# Editing a minibinder against a bacterial peptidyl-prolyl cis-trans isomerase

A phenylalanine on one strand of the target, a bacterial peptidyl-prolyl cis-trans isomerase, meets a tryptophan, a proline and a tyrosine from the starting 78-residue minibinder. The structures and the binding outcomes drawn from them are computed, not measured.

Target sequence: MKIAKNTVVTVHYKLSDAQNNMLEDGQEPIVYLHGGYDDTLPALEKALDGQDIGYKTMIQVEPEDAFGEYDSALLKIEQRELFPEALEIGMQFEGIPDNADPADEPAIYVVTDIADGKVILDGNHPLAGIALRFELTVTDVRAATEKEIEQGHVNDIDDQDDDESGNDHFRSIVLH

Starting design: RRYLSRLRRRRRRREFIFFYDENGRLLYELIITVYLNIGDIEFRLYGDPRWRPYFEAPYSEEAYRKYYNLILRIIGAQ

In silico complex, binder last:
Amino acid sequence: MKIAKNTVVTVHYKLSDAQNNMLEDGQEPIVYLHGGYDDTLPALEKALDGQDIGYKTMIQVEPEDAFGEYDSALLKIEQRELFPEALEIGMQFEGIPDNADPADEPAIYVVTDIADGKVILDGNHPLAGIALRFELTVTDVRAATEKEIEQGHVNDIDDQDDDESGNDHFRSIVLH
Amino acid sequence: RRYLSRLRRRRRRREFIFFYDENGRLLYELIITVYLNIGDIEFRLYGDPRWRPYFEAPYSEEAYRKYYNLILRIIGAQ
Repeated sequence: MKIAKNTVVTVHYKLSDAQNNMLEDGQEPIVYLHGGYDDTLPALEKALDGQDIGYKTMIQVEPEDAFGEYDSALLKIEQRELFPEALEIGMQFEGIPDNADPADEPAIYVVTDIADGKVILDGNHPLAGIALRFELTVTDVRAATEKEIEQGHVNDIDDQDDDESGNDHFRSIVLH
Repeated sequence: RRYLSRLRRRRRRREFIFFYDENGRLLYELIITVYLNIGDIEFRLYGDPRWRPYFEAPYSEEAYRKYYNLILRIIGAQ
């Protein structure tokens, strides 16, 4: 079966930067609904459209088509006292209170430096500004189900949930 | 290390942990989410109006204990 709109594609990949430094050897393949559903990167769909099982290719995806250009406006310098005492480089925070738009999903900021009473945070995706090289190998192609087409993404392996509130657990702790 | 996995976070299980003072005032809410379809765990801490600590990792008992204990250090509940 050729890769076309409303096919589910299984593709193995290796991810490198433009200098061929390995970033990810995807031990699990990408499984996605083909056909402009945004269930994977558009550049991957473009490279695989019309191809069969066993197709291999290497593509380079520029930042604007991958995880975005690096945005220096997402670099923040904040006063140390605004943060918990147990602060370490590599800790992450959701959003910055003074720039929150309630309609927008807040960025995840990573602490990159703690010095001189300041905390430096970076809200960029780790791969922002980086051109990506994908080595791709197509290992399976099947027709999408009507459910997958309606929802715009593949079904997960065990996609029969109880209602989500039934999976929630609650605890209360008193701090002394 | 798993840069593409977040696109597929759909099926989840959550644990909500509410931290109170001795007078019954809510101080913090910790939400621990396991994404069952991809095996990720995520921690979100609410209570401070300035910043909301966030952690994620591939799910394991070690990752759960590591980040839960880090959360306890952040809120001073060692």

That phenylalanine is target F93, and its binder partners are W51, P53 and Y54. Elsewhere, the binder's first strand pairs with target H169 to L175, and its first helix rests against target F67 and L127. Residues below belong to the binder unless assigned to the target.

## Trial 1: W51F, Y68F

All told, the W51F, Y68F variant is predicted to bind about as well as the starting design, which remains the current lead. At loop position 51, phenylalanine keeps target F83 and F93 and adds P84, but loses target E78, L82, G95 and L121. A smaller aromatic ring may suffice here. Position 68, in the second helix, only grazes the target either way.

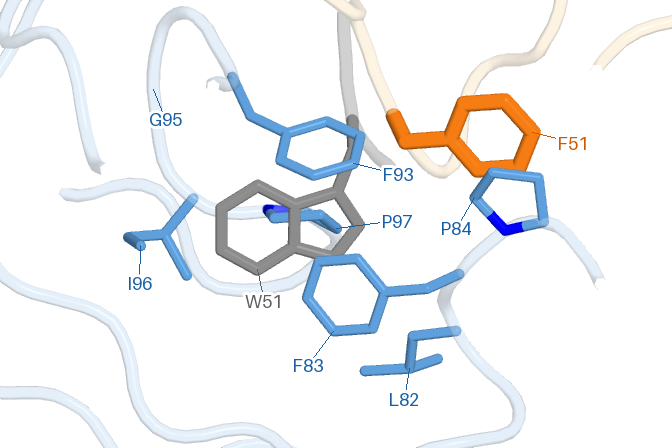
W51F near target F83, P84 and F93, with the old side chain gray, the new one orange and target residues blue. The close-ups each come from a single predicted structure, whose polar contacts are dashed; the text counts only contacts that most of the models share.

## Trial 2: W51P, Y54T

W51P with Y54T yields a binder predicted to grip far less firmly than the current lead. Proline reaches only target F83 and F93. On the fourth strand, threonine keeps the backbone hydrogen bond to target Q92 but loses the tyrosine's packing against target Q92, F93 and I108, and the binder shifts. Losing both aromatic rings probably leaves this patch poorly filled.

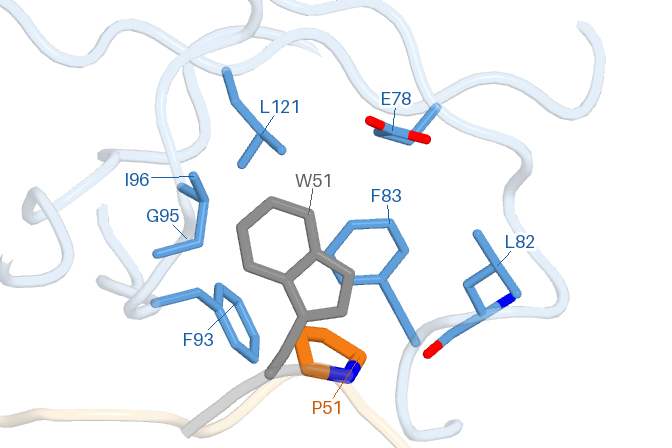
W51P among target L82, F83, F93 and L121.

## Trial 3: E15G

For E15G, the computed verdict is a roughly equivalent binder, and the edit is not kept. Glycine removes a first-strand salt bridge to target R171, while I75 gains contact with target L175. The charge pair appears dispensable.

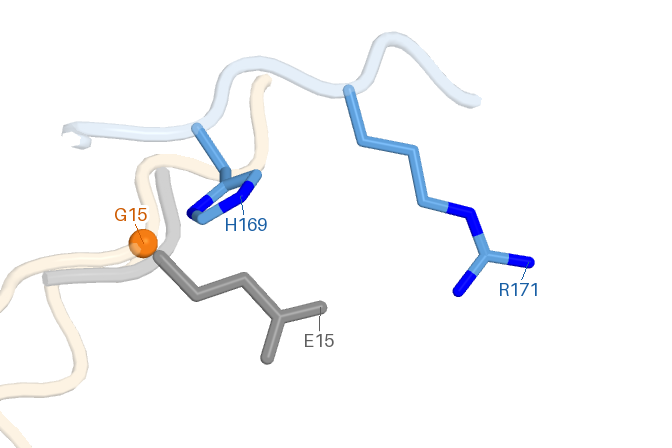
E15G beside target H169 and R171.

## Trial 4: R52S

Against the current lead, R52S is predicted to bind better, and it is carried forward. On the fourth strand, serine keeps the backbone pairing with target E94 and gives up arginine's additional hydrogen bond to that backbone. Neighbouring W51 now also lies against target E94, so removing the long, charged side chain may help the tryptophan settle.

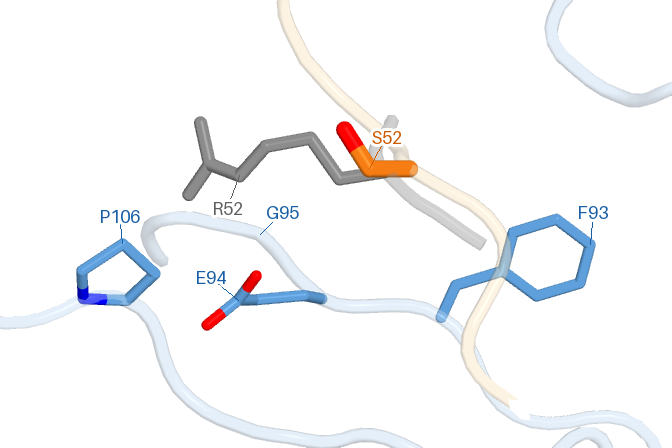
R52S near target F93, E94 and G95.

## Trial 5: Y28L

Overall, the Y28L variant is expected to bind far more weakly. The second-strand tyrosine rests on target L175, whereas the leucine variant cannot be placed reliably on the target. That contact alone hardly explains so large a loss; the ring may also support the binder's own sheet.

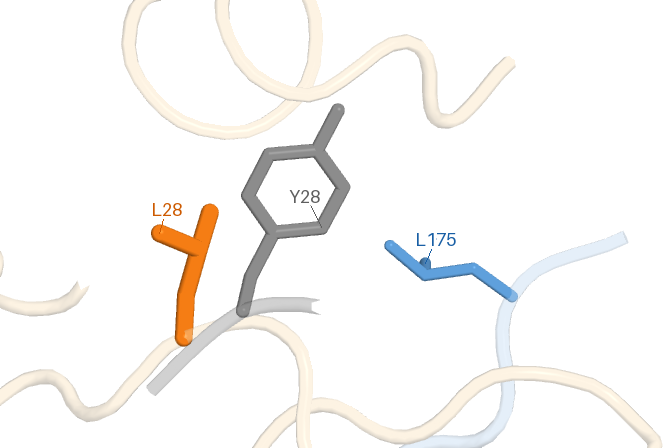
Y28L next to target L175.

## Trial 6: W51L, P53A, Y54F

W51L, P53A and Y54F give a binder with a far weaker modelled grip than the current lead. All three original residues touch target F93, and without them no dependable binding arrangement emerges. The cluster around that ring is probably disrupted, though this trial cannot apportion the blame.

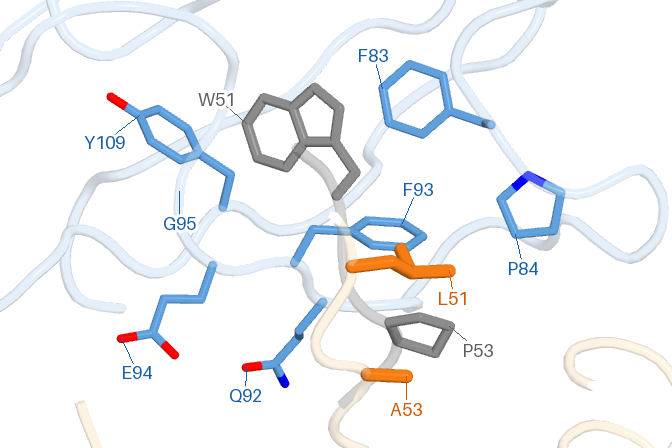
W51L and P53A with target F83, Q92 and F93.

## Trial 7: W51F, S52R, Y68R

The predicted verdict on W51F, S52R and Y68R together is an impaired binder. F51 covers less of the target than tryptophan, R52 restores its extra hydrogen bond to target E94, and R68 brings positive charge close to target R171. Repulsion may contribute, but undoing R52S could be enough to explain the loss, since W51F is tolerated in trial 1.

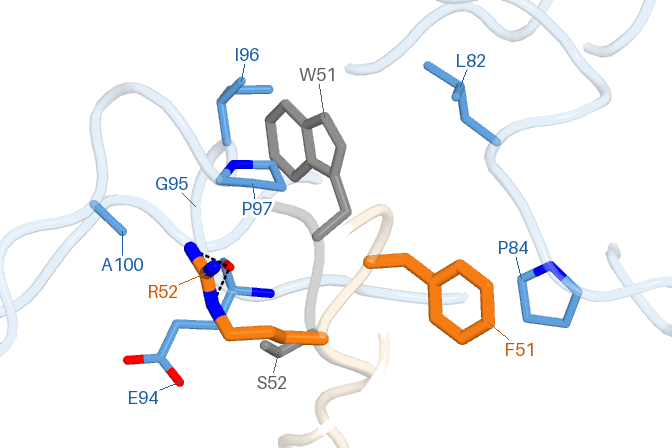
W51F and S52R near target L82, P84, E94 and G95.

## Trial 8: F16S, Y46N

Set against the current lead, F16S with Y46N is predicted to come out about level, and neither is kept. On the first strand, serine retains the backbone bonds to target H169 and R171 and still touches target F170. On the third, asparagine loses a hydrogen bond to target E94. Strand pairing seems to matter more than ring bulk at position 16.

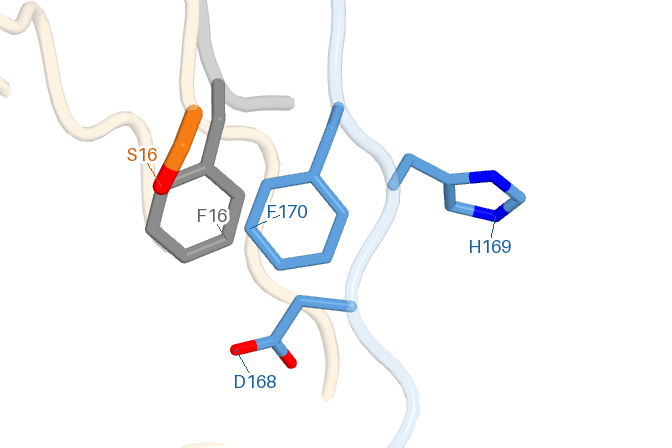
F16S alongside target D168, H169 and F170.

## Trial 9: S52L

On balance, the S52L variant is predicted to bind much like the current lead, so serine stays. Leucine makes the same backbone pairing with target E94. Because a larger, nonpolar residue does as well, the gain in trial 4 probably reflects the removal of arginine more than any special fit of serine.

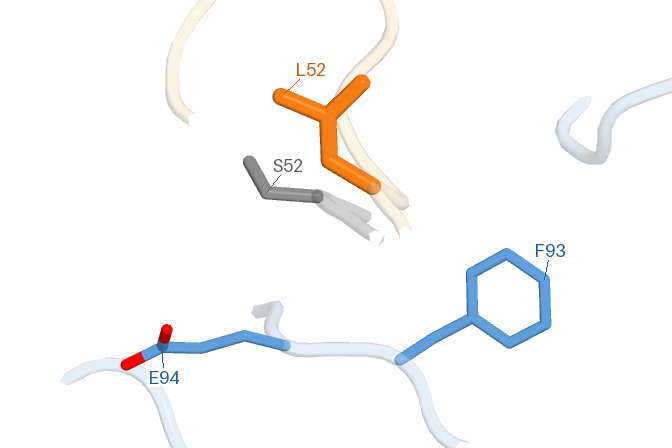
S52L beside target F93 and E94.

## Trial 10: R1E

R1E yields a binder expected to hold about as firmly as the current lead, and it is not adopted. Arginine at this terminus only brushes target E24, and glutamate only brushes target L23 and E24. Such slight contact probably leaves charge little to do.

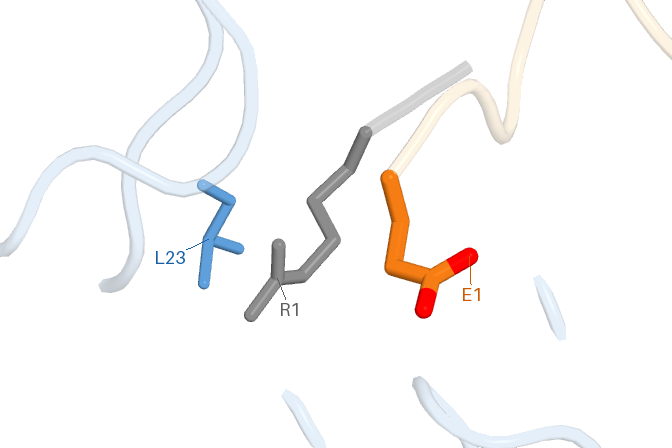
R1E near target L23.

## Trial 11: W51R

For W51R, the modelled verdict is a weaker binder. Arginine lies against target L82, F83 and F93 but loses target E78, E94, G95, Y109 and L121. The salt bridge from R50 to target E78 also disappears. A flexible, charged chain seems a poor substitute for a broad ring in this largely nonpolar pocket.

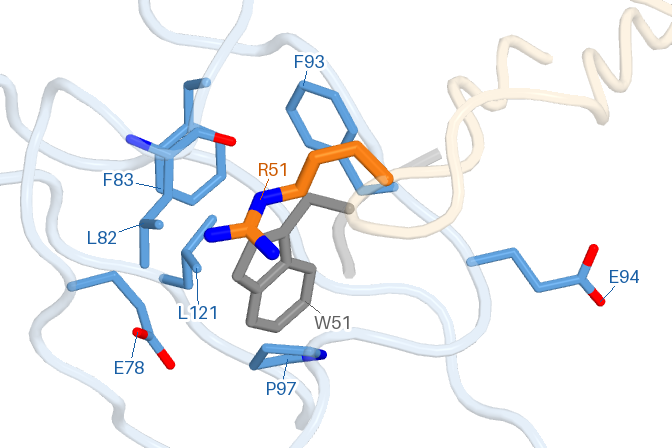
W51R among target E78, L82, F83 and F93.

## Trial 12: R14H, W51Q

Relative to the current lead, R14H with W51Q is predicted to bind far worse. On the first strand, histidine keeps the backbone pairing with target H169 but loses salt bridges to target E164 and D168. Glutamine trades all of the tryptophan's packing for a hydrogen bond to the backbone of target L82. The vacated pocket is a likely cause, although the lost charge pairs may add to it.

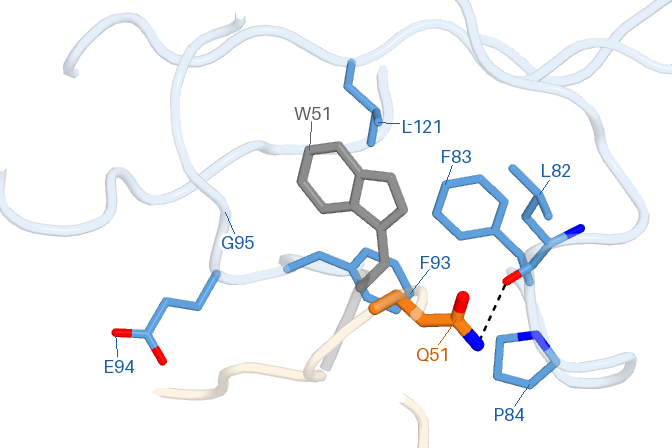
W51Q with target L82, F83, F93 and L121.

## Trial 13: Y54F

All told, the Y54F variant is computed to bind more weakly. Phenylalanine keeps both the backbone bond to target Q92 and the packing against target Q92, F93 and I108. The predictions thus prefer the tyrosine's hydroxyl, for reasons the contacts do not reveal.

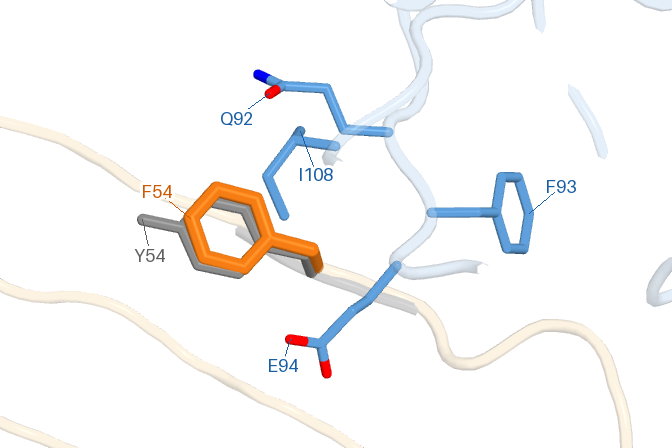
Y54F beside target Q92, F93 and I108.

## Trial 14: D48P, R50P

D48P and R50P produce a binder predicted to hold far less firmly than the current lead. In the loop leading to W51, D48 scarcely reaches target L82, while R50 forms salt bridges with target E78 and D98. The variant's position on the target is uncertain. The prolines remove that positive charge and may also force the loop into an unsuitable shape.

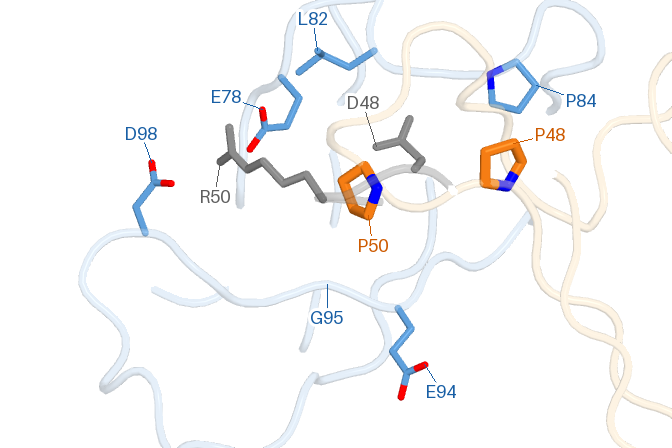
D48P and R50P, laid onto the earlier design's pose, near target E78, L82 and D98.

## Trial 15: W51L, Y54F

The computed verdict on W51L with Y54F is an impaired binder. Leucine touches only target F83 and F93, while F54 keeps the tyrosine's contacts. Y54F is harmful alone, so leucine's share is unclear. Trial 6 differs only by P53A and suffers a larger loss, suggesting that P53 helps hold this segment against target F93, at least alongside these edits.

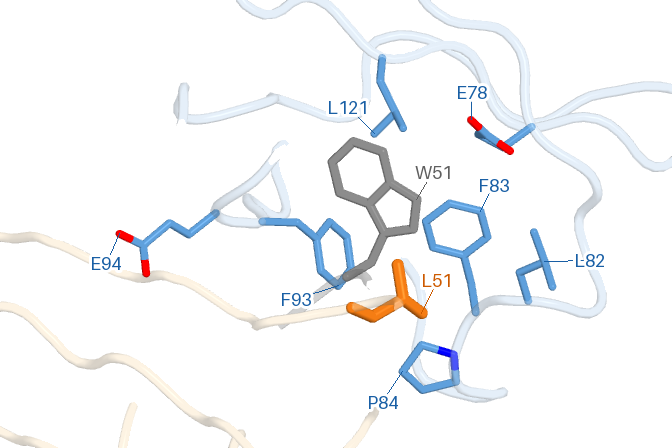
W51L among target F83, F93 and L121.

## Trial 16: R12P, F16H

Compared with the current lead, R12P with F16H is predicted to bind better, and both first-strand edits are carried forward. Histidine preserves the phenylalanine's packing and backbone pairing and adds a hydrogen bond to target D168. Proline gives up a salt bridge to target E164, and R14 loses its own to target D168. The new hydrogen bond or a stiffer backbone could explain the gain, but neither edit is tested alone.

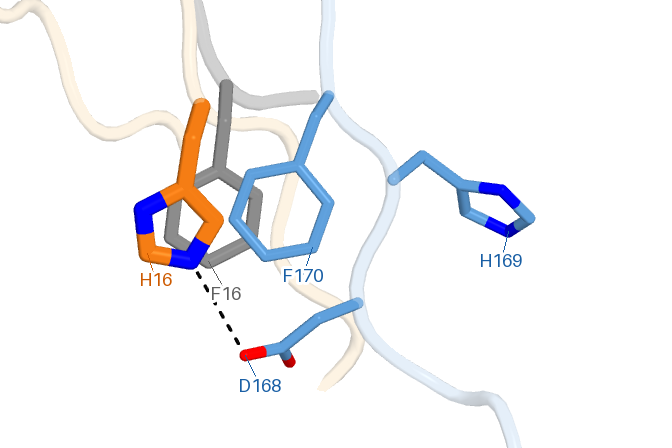
F16H alongside target D168, H169 and F170.

## Trial 17: R1P, N23R, P49G

Taken together, R1P, N23R and P49G are predicted to strengthen binding, and all are kept. These loop positions make little or no contact with the target before or after. However, W51 gains a hydrogen bond to target E78 and contact with target L82. Glycine at 49 may let the tryptophan's loop relax, though no single edit can be credited.

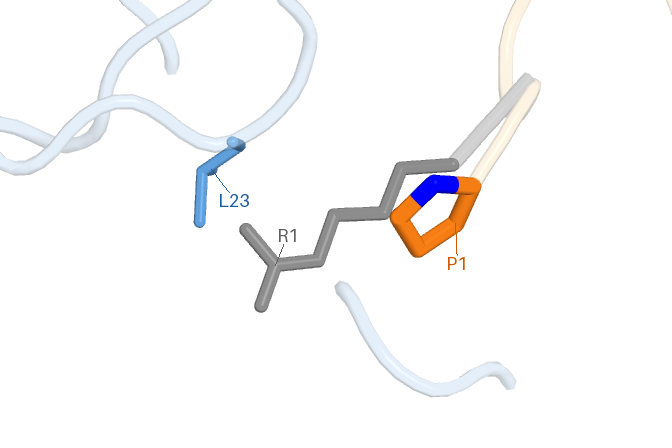
R1P near target L23.

## The best design

The design from trial 17 is the best overall, carrying R1P, R12P, F16H, N23R, P49G and R52S. It is predicted to bind far better than the start, and its interface is modelled with confidence.

Final design: PRYLSRLRRRRPRREHIFFYDERGRLLYELIITVYLNIGDIEFRLYGDGRWSPYFEAPYSEEAYRKYYNLILRIIGAQ

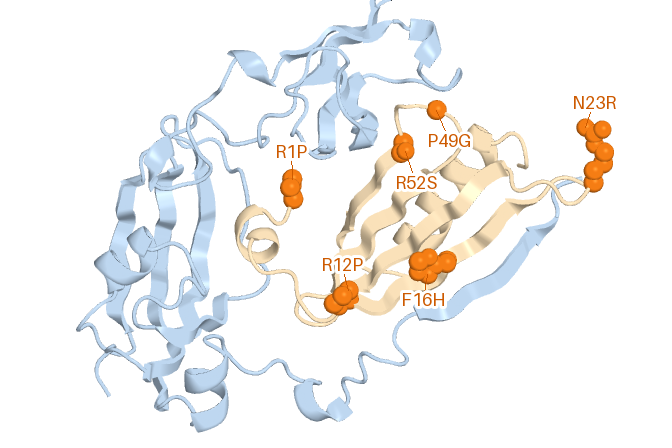
The whole final complex, with the target pale blue, the binder pale orange and side chains that differ from the start as orange spheres.

## What this target wants

The predictions favor an aromatic residue at binder position 51, against target F83 and F93. Tryptophan fills the pocket most fully, and phenylalanine is tolerated in the starting background. Around it, they favor P53, tyrosine at 54, and a loop that presents R50 to target E78 and D98. Position 52 pairs through its backbone, and serine or leucine suits it better than arginine.

Along target H169 to L175, the favored designs keep the first strand's backbone pairing, with I17, F18 and F19 against target F170, I173 and L175. Positions 15 and 16 tolerate small side chains, although H16 combined with P12 is preferred. Tyrosine should stay at 28.

The predictions argue against arginine at 51, phenylalanine at 54 and leucine at 28. From combined edits only, they also disfavor other nonaromatic residues at 51, alanine at 53, and prolines at both 48 and 50.